The target was the Cucurbita transcription factor bHLH96-like, possibly a single domain of it: MASTDRSNSSNPNNVIDIEVSMAECHARIKIRCRKFPKQLRKIVSGLHSLRLTVLQLNVSTAHQIALYSFTLKVEEDCALCSEEEISRGVYQLLCRIQEEAFSV

The starting binder was a nanobody of 121 residues: QVQLQESGGGLEQPGGSLRLSCATSGVTSGIVLYGWYRQAPGKQRELVATFAEGVRPDYADFVEGRFTISRDNAKNTVYLQMNGLRPEDTAVYYCHAAKFTGRGRRAEQYWGQGTQVTVSS

Predicted complex (target, then binder):
């Protein structure tokens, strides 16, 4: 029978909700995800590696859900040139961070 | 709707190579990330590699430079080139895509059926 069809029931455990908007040389990013140890530090470090400098950060947590609101400067040497590219790069970063936290 | 179909798995010797393919079809606009995951018997599914347009690919540490993810936009196909295969690479490999609906809100997840890779002498 179709035991492989149950791959949906073994989806990654973490849902990542992300909103990105960009105006000129700035980006605003809102993230809703499960909270893990050292997650915020890893996110900030990853954003800086993408040449997105954190200007403002608001953190709110309830139960095991984290809400992060970032205001970022898009540095001149940032390889992410559009709202879509920033969305993709940040989503990739979050997936990696949460995968590392989950597989410990 | 997005549909993913993997192919290219098989039996290989240690040190050998395989290229996995993932054909994507359906409404692919809005996909933000493609990925390859693997699941060995008795283990949890784990991330192998991710690809996003305009973004540097990312790889799990265990890949150690042996695998390469890429995409051919004209063929709507994502690849995983696997070199230097080891017995511990034995697993079912799954193609994954995440698609944003609307203004980058929640990403919908799509999975293929999986393709078996077996590395043994």
């Amino acid at each position: 029978m179709a035991s492989t069809d149950r791959s949906n029931s073994s989806n990654p455990n973490n849902v990542i909700d992300i909103e990105v908007s960009m105006a000129e040389c700035h980006a605003r990013i809102k993230i809703r995800c499960r909270k893990f140890p050292k997650q915020l530090r890893k996110i900030v470090s990853g954003l800086h590696s993408l040449r997105l400098t954190v200007l403002q950060l608001n953190v709110s947590t309830a139960h095991q859900i984290a809400l992060y609101s970032f205001t970022l400067k898009v540095e001149e040497d940032c390889a992410l040139c559009s709202e879509e590219e920033i969305s993709r790069g940040v989503y990739q970063l979050l997936c990696r961070i949460q995968e590392e936290a989950f597989s410990v | 709707q997005v549909q993913l179909q993997e192919s290219g798995g098989g039996l290989e010797q240690p040190g050998g190579s395989l290229r996995l393919s993932c054909a994507t079809s359906g409404v692919t606009s809005g996909i933000v990330l493609y990925g390859w995951y693997r699941q060995a018997p008795g283990k949890q599914r784990e991330l192998v590699a991710t690809f996003a347009e305009g973004v540097r690919p990312d790889y799990a540490d265990f890949v150690e430079g042996r695998f390469t993810i890429s995409r051919d936009n004209a063929k709507n196909t994502v690849y995983l080139q696997m070199n230097g295969l080891r017995p511990e690479d034995t697993a079912v490999y799954y193609c994954h895509a995440a698609k944003f609906t609307g203004r980058g809100r929640r990403a919908e997840q799509y999975w293929g059926q999986g393709t078996q890779v077996t590395v043994s002498s």

The site comprised a target helix, bearing R88, Y91, Q92 and R96, and an acidic strand running from I16 to V20. Numbering is sequential along each chain, without an antibody scheme. All structures and binding outcomes here were computed, and none was measured in an assay. Each design was built on the baseline, the best sequence up to that point.

The first design combined L33N and F100Y. In CDR1, L33 lay against target Y91, Q92 and C95, while F100 in CDR3 touched target I18 and Y91. For binding, the pair was predicted to be strongly detrimental. No reliable pose emerged, perhaps because both substitutions brought polar groups into largely hydrophobic contacts.

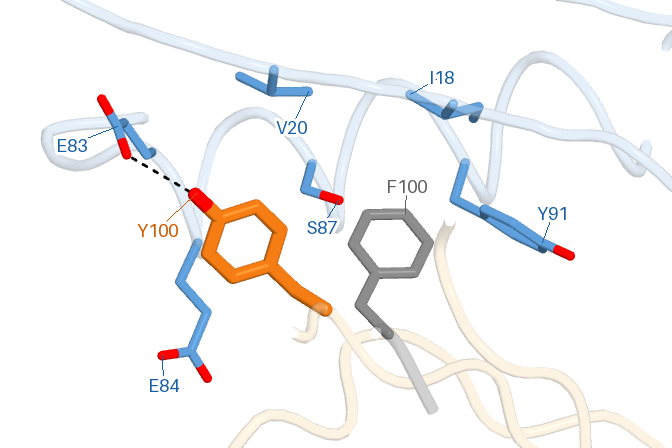
F100Y near target I18 and Y91, with the old side chain gray, the new one orange and target residues blue. Dashes in these pictures mark polar contacts in a single prediction; the text follows the consensus of the predictions, so the two can differ.

A52L, G54E and D58A altered CDR2. A52 rested on target R88, G54 grazed L80 and E85, and D58 formed a salt bridge with R96. The computed ranking placed this design far below the baseline. Its pose was uncertain, but alanine could not have kept the salt bridge, and the other changes may have caused crowding.

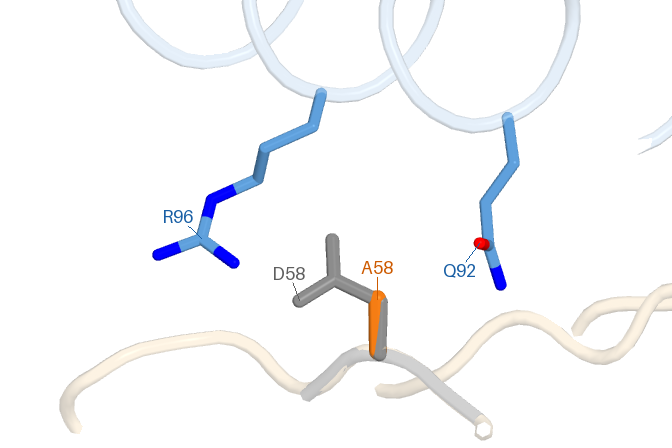
D58A, overlaid on the baseline pose, beside target Q92 and R96.

Next came V55I, F100I and A107P. V55 touched target R88 and G89, while F100 and A107 both met Y91. Introducing these substitutions lowered predicted binding sharply. The complex could not be modelled with confidence; all three residues remained hydrophobic, suggesting that shape or backbone geometry also mattered.

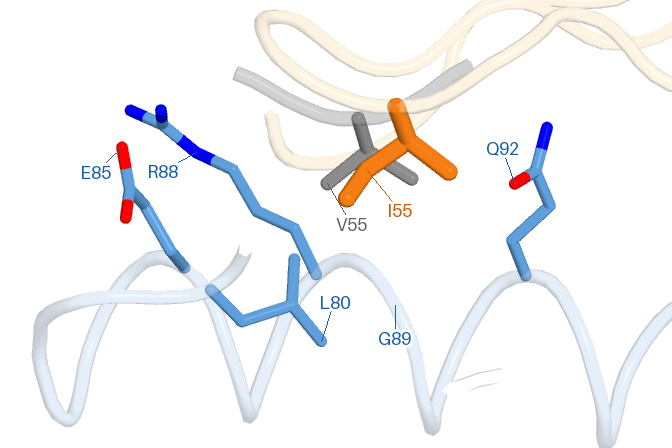
V55I near target R88, G89 and Q92.

T28I, G104A and Q109E were tried together. T28 had no lasting target contact, G104 brushed target I18 and E19, and Q109 hydrogen-bonded to Y91. The modelled effect on binding was detrimental. I28 stayed clear of the target, A104 gained a backbone hydrogen bond with I18, and E109 bonded to N11 in place of Y91. These exchanges did not clearly explain the decline.

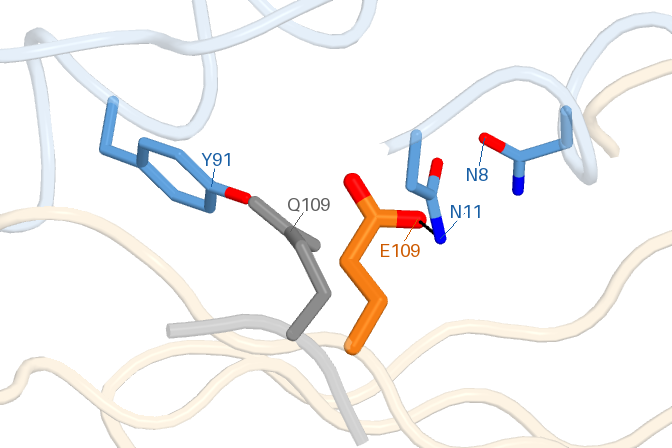
Q109E with target N8, N11 and Y91.

V32K and E53F changed two neighbors of target R88. V32 lay against it and Y91, and E53 made a backbone hydrogen bond to it. The prediction put this pair well beneath the baseline, with no dependable pose. Adding a positive charge and removing a negative one beside an arginine was plausibly unfavorable.

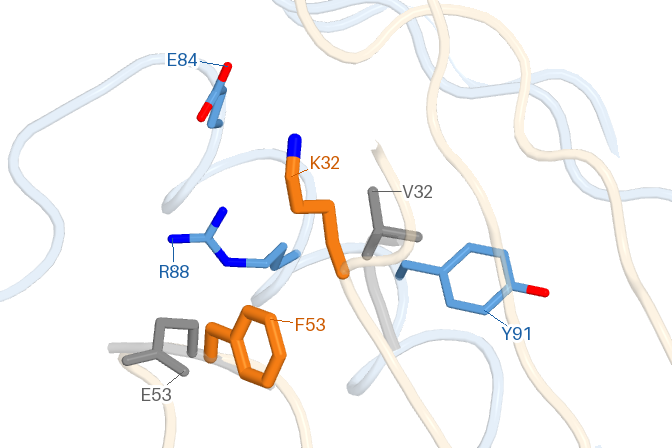
V32K and E53F near target E84, R88 and Y91.

In the design with P57D, Y59W and R105K, the outgoing P57 skimmed target Q92, Y59 bonded through its backbone to R96, and R105 lightly touched D17, I18 and E19. These changes greatly reduced expected binding. No trustworthy pose was found, and the modest original contacts offered little explanation.

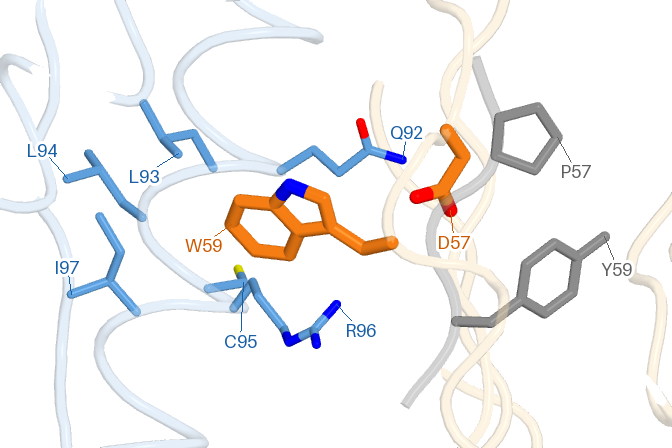
Y59W and P57D, overlaid on the baseline pose, near target Q92 and R96.

V32A and G104R shortened the side chain against target R88 and Y91 and lengthened the one grazing I18 and E19. For predicted binding the pair was beneficial, and it became the baseline. A32 kept only a light contact with R88. R104 formed a salt bridge with target E19 and a backbone hydrogen bond with I18, while binder R105 now engaged target E84, S87 and I18. F100 shifted from target I18 to S87, and L33 left C95. Better charge matching along the strand was a likely contributor, although neither substitution was tested alone.

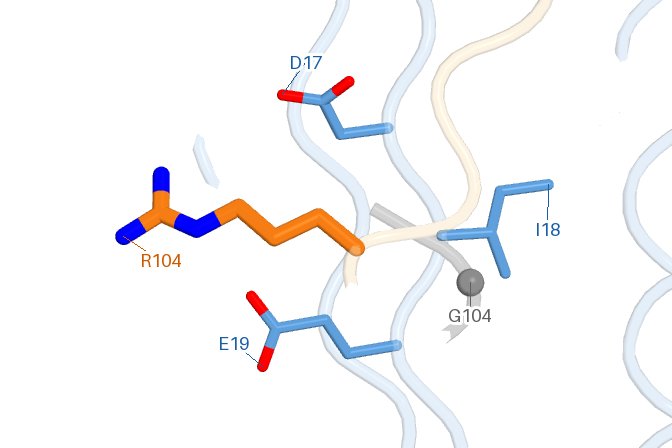
G104R beside target D17, I18 and E19.

T50S, F51W and A52S followed. T50 hydrogen-bonded to target Q92, F51 grazed it, and A52 rested on R88. The calculation ranked this design far below the new baseline. The local contacts survived, yet CDR3 lost backbone bonds to target I16 and I18 and the salt bridge to E84. A disturbance in CDR2 may therefore have spread across the interface.

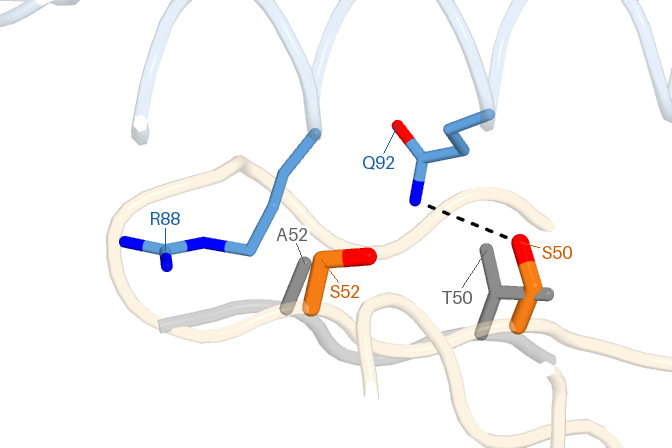
A52S and T50S beside target R88 and Q92.

R104F and R105D replaced the arginines paired with target E19 and E84, respectively. Introducing them cut predicted binding severely. F104 spread across target D17, I18, E19, K30 and R32, but D105 only brushed D17. Both salt bridges disappeared, as did the backbone bonds to I16 and I18. Broad packing apparently could not make up for these losses on an acidic surface.

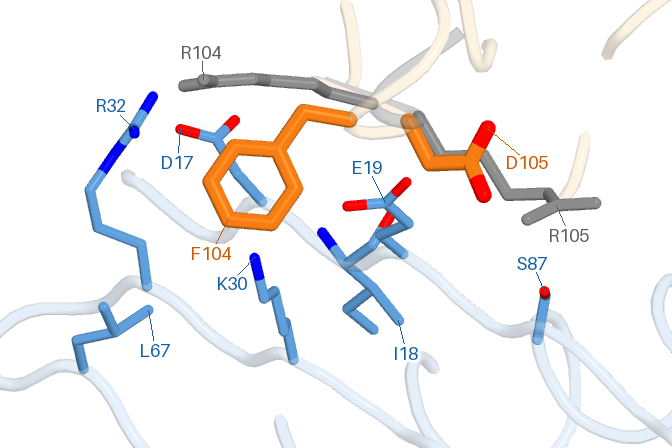
R104F and R105D near target D17, E19, K30 and R32.

The next design carried D58N, Y59F and R105E. D58 and Y59 both contacted target R96, and R105 held E84, S87 and I18. The computed effect on binding was highly detrimental, and the pose was unresolved. Neutralizing D58 and reversing the charge of R105 probably removed two complementary pairings at once.

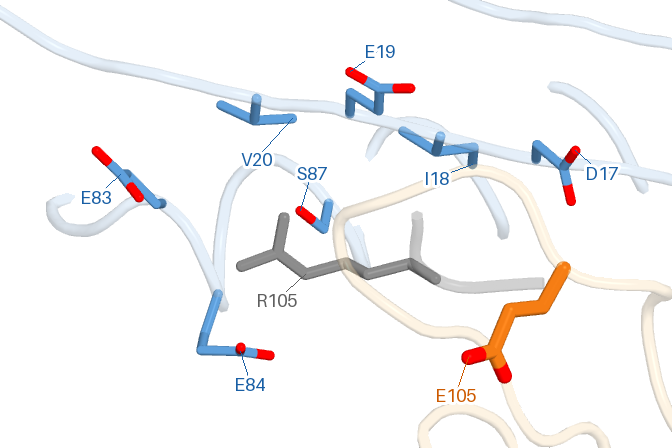
R105E, overlaid on the baseline pose, near target I18, E84 and S87.

A32E and R104L changed a residue just touching target R88 and the arginine paired with E19. Modelling placed them below the baseline. E32 gained a salt bridge to R88, and L104 kept the backbone bond to I18. However, the E19 pairing vanished, and binder R105 released target I18 and E84. The losses in CDR3 seemed to outweigh the gain in CDR1.

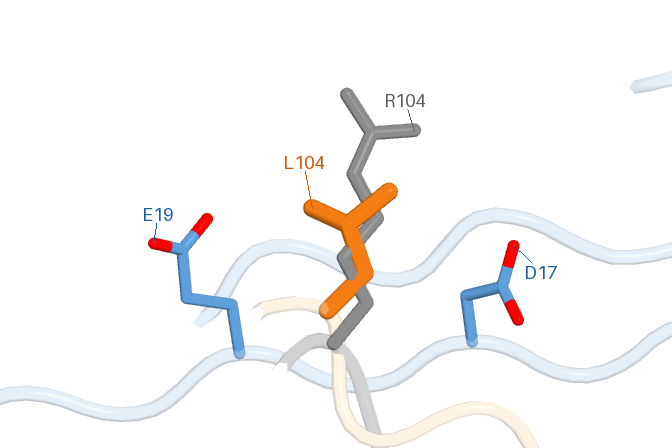
R104L beside target D17 and E19.

F100E, R105N and A107P all fell in CDR3. F100 lay on target S87, R88 and Y91, R105 paired with E84, and A107 made a backbone bond with I16. Together they lowered expected binding steeply, leaving no credible pose. Possible causes included the lost aromatic ring, the lost positive charge and proline's inability to donate a backbone hydrogen bond.

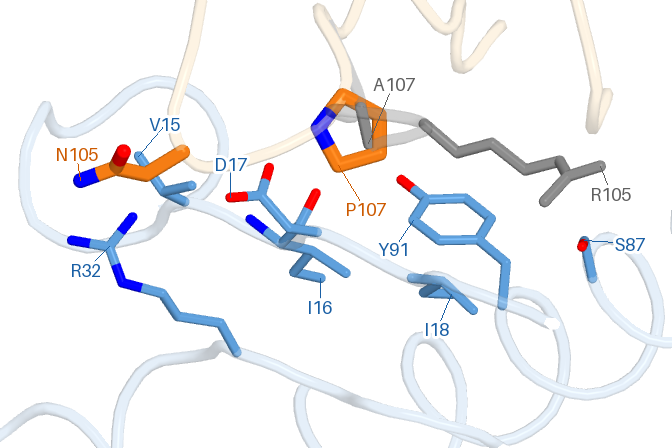
R105N and A107P, overlaid on the baseline pose, near target I16, I18 and Y91.

V55L and A98P altered the valine against target R88 and G89 and the alanine against Y91. As far as binding went, they were predicted to be very detrimental. The binder could not be placed reliably. Like isoleucine earlier, leucine may have been too large at position 55, though proline could equally have distorted the base of CDR3.

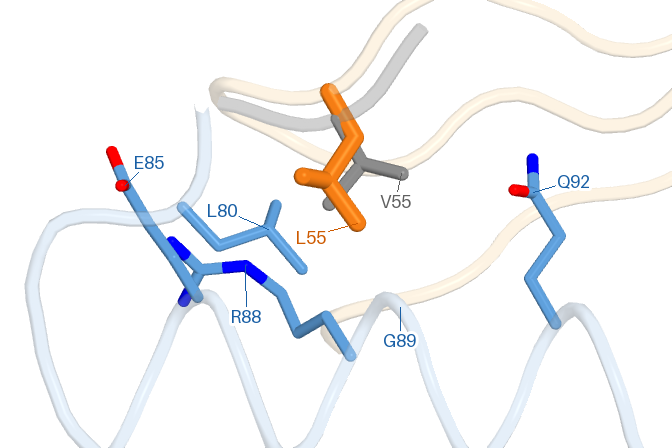
V55L, overlaid on the baseline pose, near target R88 and G89.

F51V, A52L and F100I were then combined. F51 scarcely reached target Q92, whereas A52 and F100 both lay against R88. The design's computed rank fell far short of the baseline, and its pose was indeterminate. A52L and F100I had each appeared in an earlier weak design, consistent with a preference for alanine and phenylalanine there.

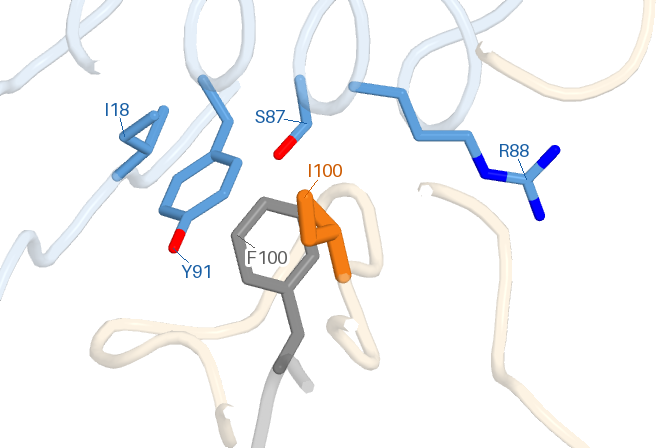
F100I near target S87, R88 and Y91.

R56P and R104G replaced one arginine whose backbone bonded to target Q92 and another that paired with E19. Introducing them lowered predicted binding. P56 and G104 kept their backbone bonds to Q92 and I18, but the E19 salt bridge was gone, along with the bond from binder A107 to target I16. Backbone bonding at position 104 thus did not require arginine, whose advantage probably lay in its charge.

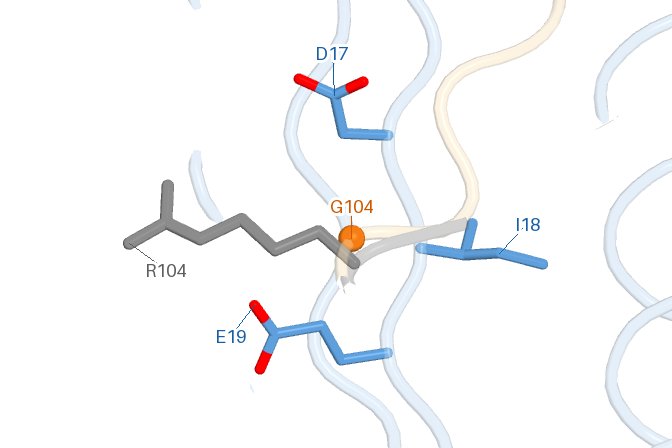
R104G beside target D17, I18 and E19.

E53Y, G54V and R56S changed CDR2, where E53 and R56 made backbone bonds to target R88 and Q92, and G54 skimmed L80 and E85. The modelled effect on binding was strongly detrimental. S56 kept its bond and V54 met E85, but Y53 lost the bond to R88. The pose shifted, and binder A52 and V55 lost their packing on the helix, possibly because the bulkier turn no longer fitted.

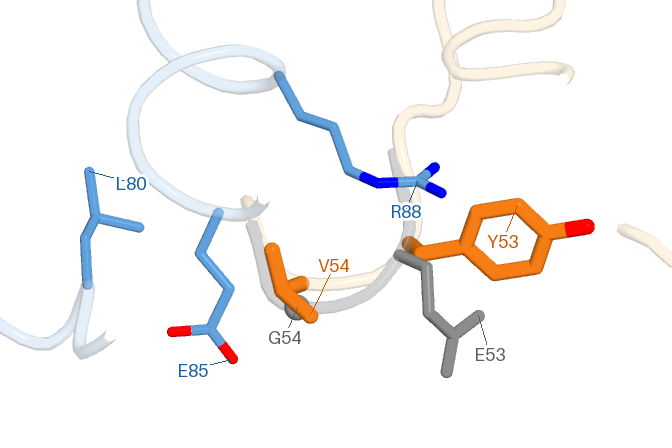
G54V and E53Y near target L80, E85 and R88.

Another design combined P57N, T101V and Q109E. P57 grazed target Q92, T101 had no persistent contact, and Q109 now rested on S9. The prediction placed it above the baseline, and all three substitutions were kept. N57 and V101 added no contacts, but E109 hydrogen-bonded to target Y91. Framework L47 gained contacts with target C95 and R96, while binder Y59 and D61 released R96. The Y91 bond may have helped, although Q109E had earlier reached N11 in a weaker design, so its value probably depended on context.

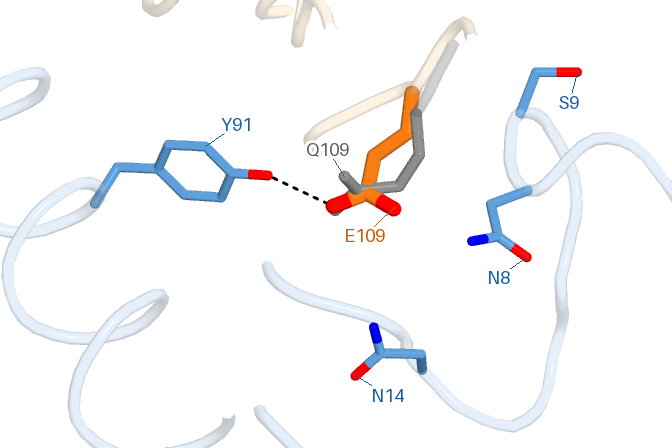
Q109E with target S9, N14 and Y91.

This design, carrying V32A, P57N, T101V, G104R and Q109E, was the best overall and was predicted to bind far better than the starting nanobody, with a confidently modelled interface: QVQLQESGGGLEQPGGSLRLSCATSGVTSGIALYGWYRQAPGKQRELVATFAEGVRNDYADFVEGRFTISRDNAKNTVYLQMNGLRPEDTAVYYCHAAKFVGRRRRAEEYWGQGTQVTVSS

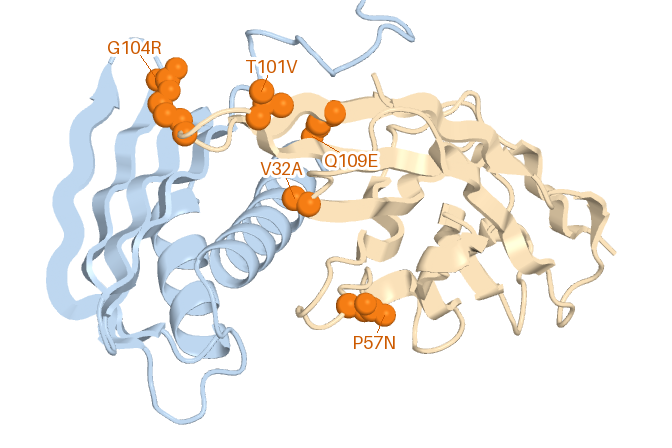
The final complex, with the target pale blue, the binder pale orange and the substituted side chains as orange spheres.

Because substitutions always came in groups, preferences at single positions remained inferences. Along the target's acidic strand and nearby E84, the predictions favored a positively charged CDR3. In the final model, binder R104 and R106 paired with target D17, binder R105 paired with target E84, and the loop's backbone bonded to target I16 and I18.

Against the helix, they favored close packing supported by a few polar contacts. Binder L33, A98, F100 and A107 surrounded target Y91, with E109 supplying a hydrogen bond. Small side chains at binder positions 32, 52 and 55 suited target R88. Binder T50 bonded to target Q92, acidic D58 matched target R96, and L47 covered the helix from C95 to E99.

The predictions disfavored designs that removed the positive charges at binder positions 104 and 105 or the negative charge at 58, replaced F100, enlarged the CDR2 turn, or put proline at 98 or 107.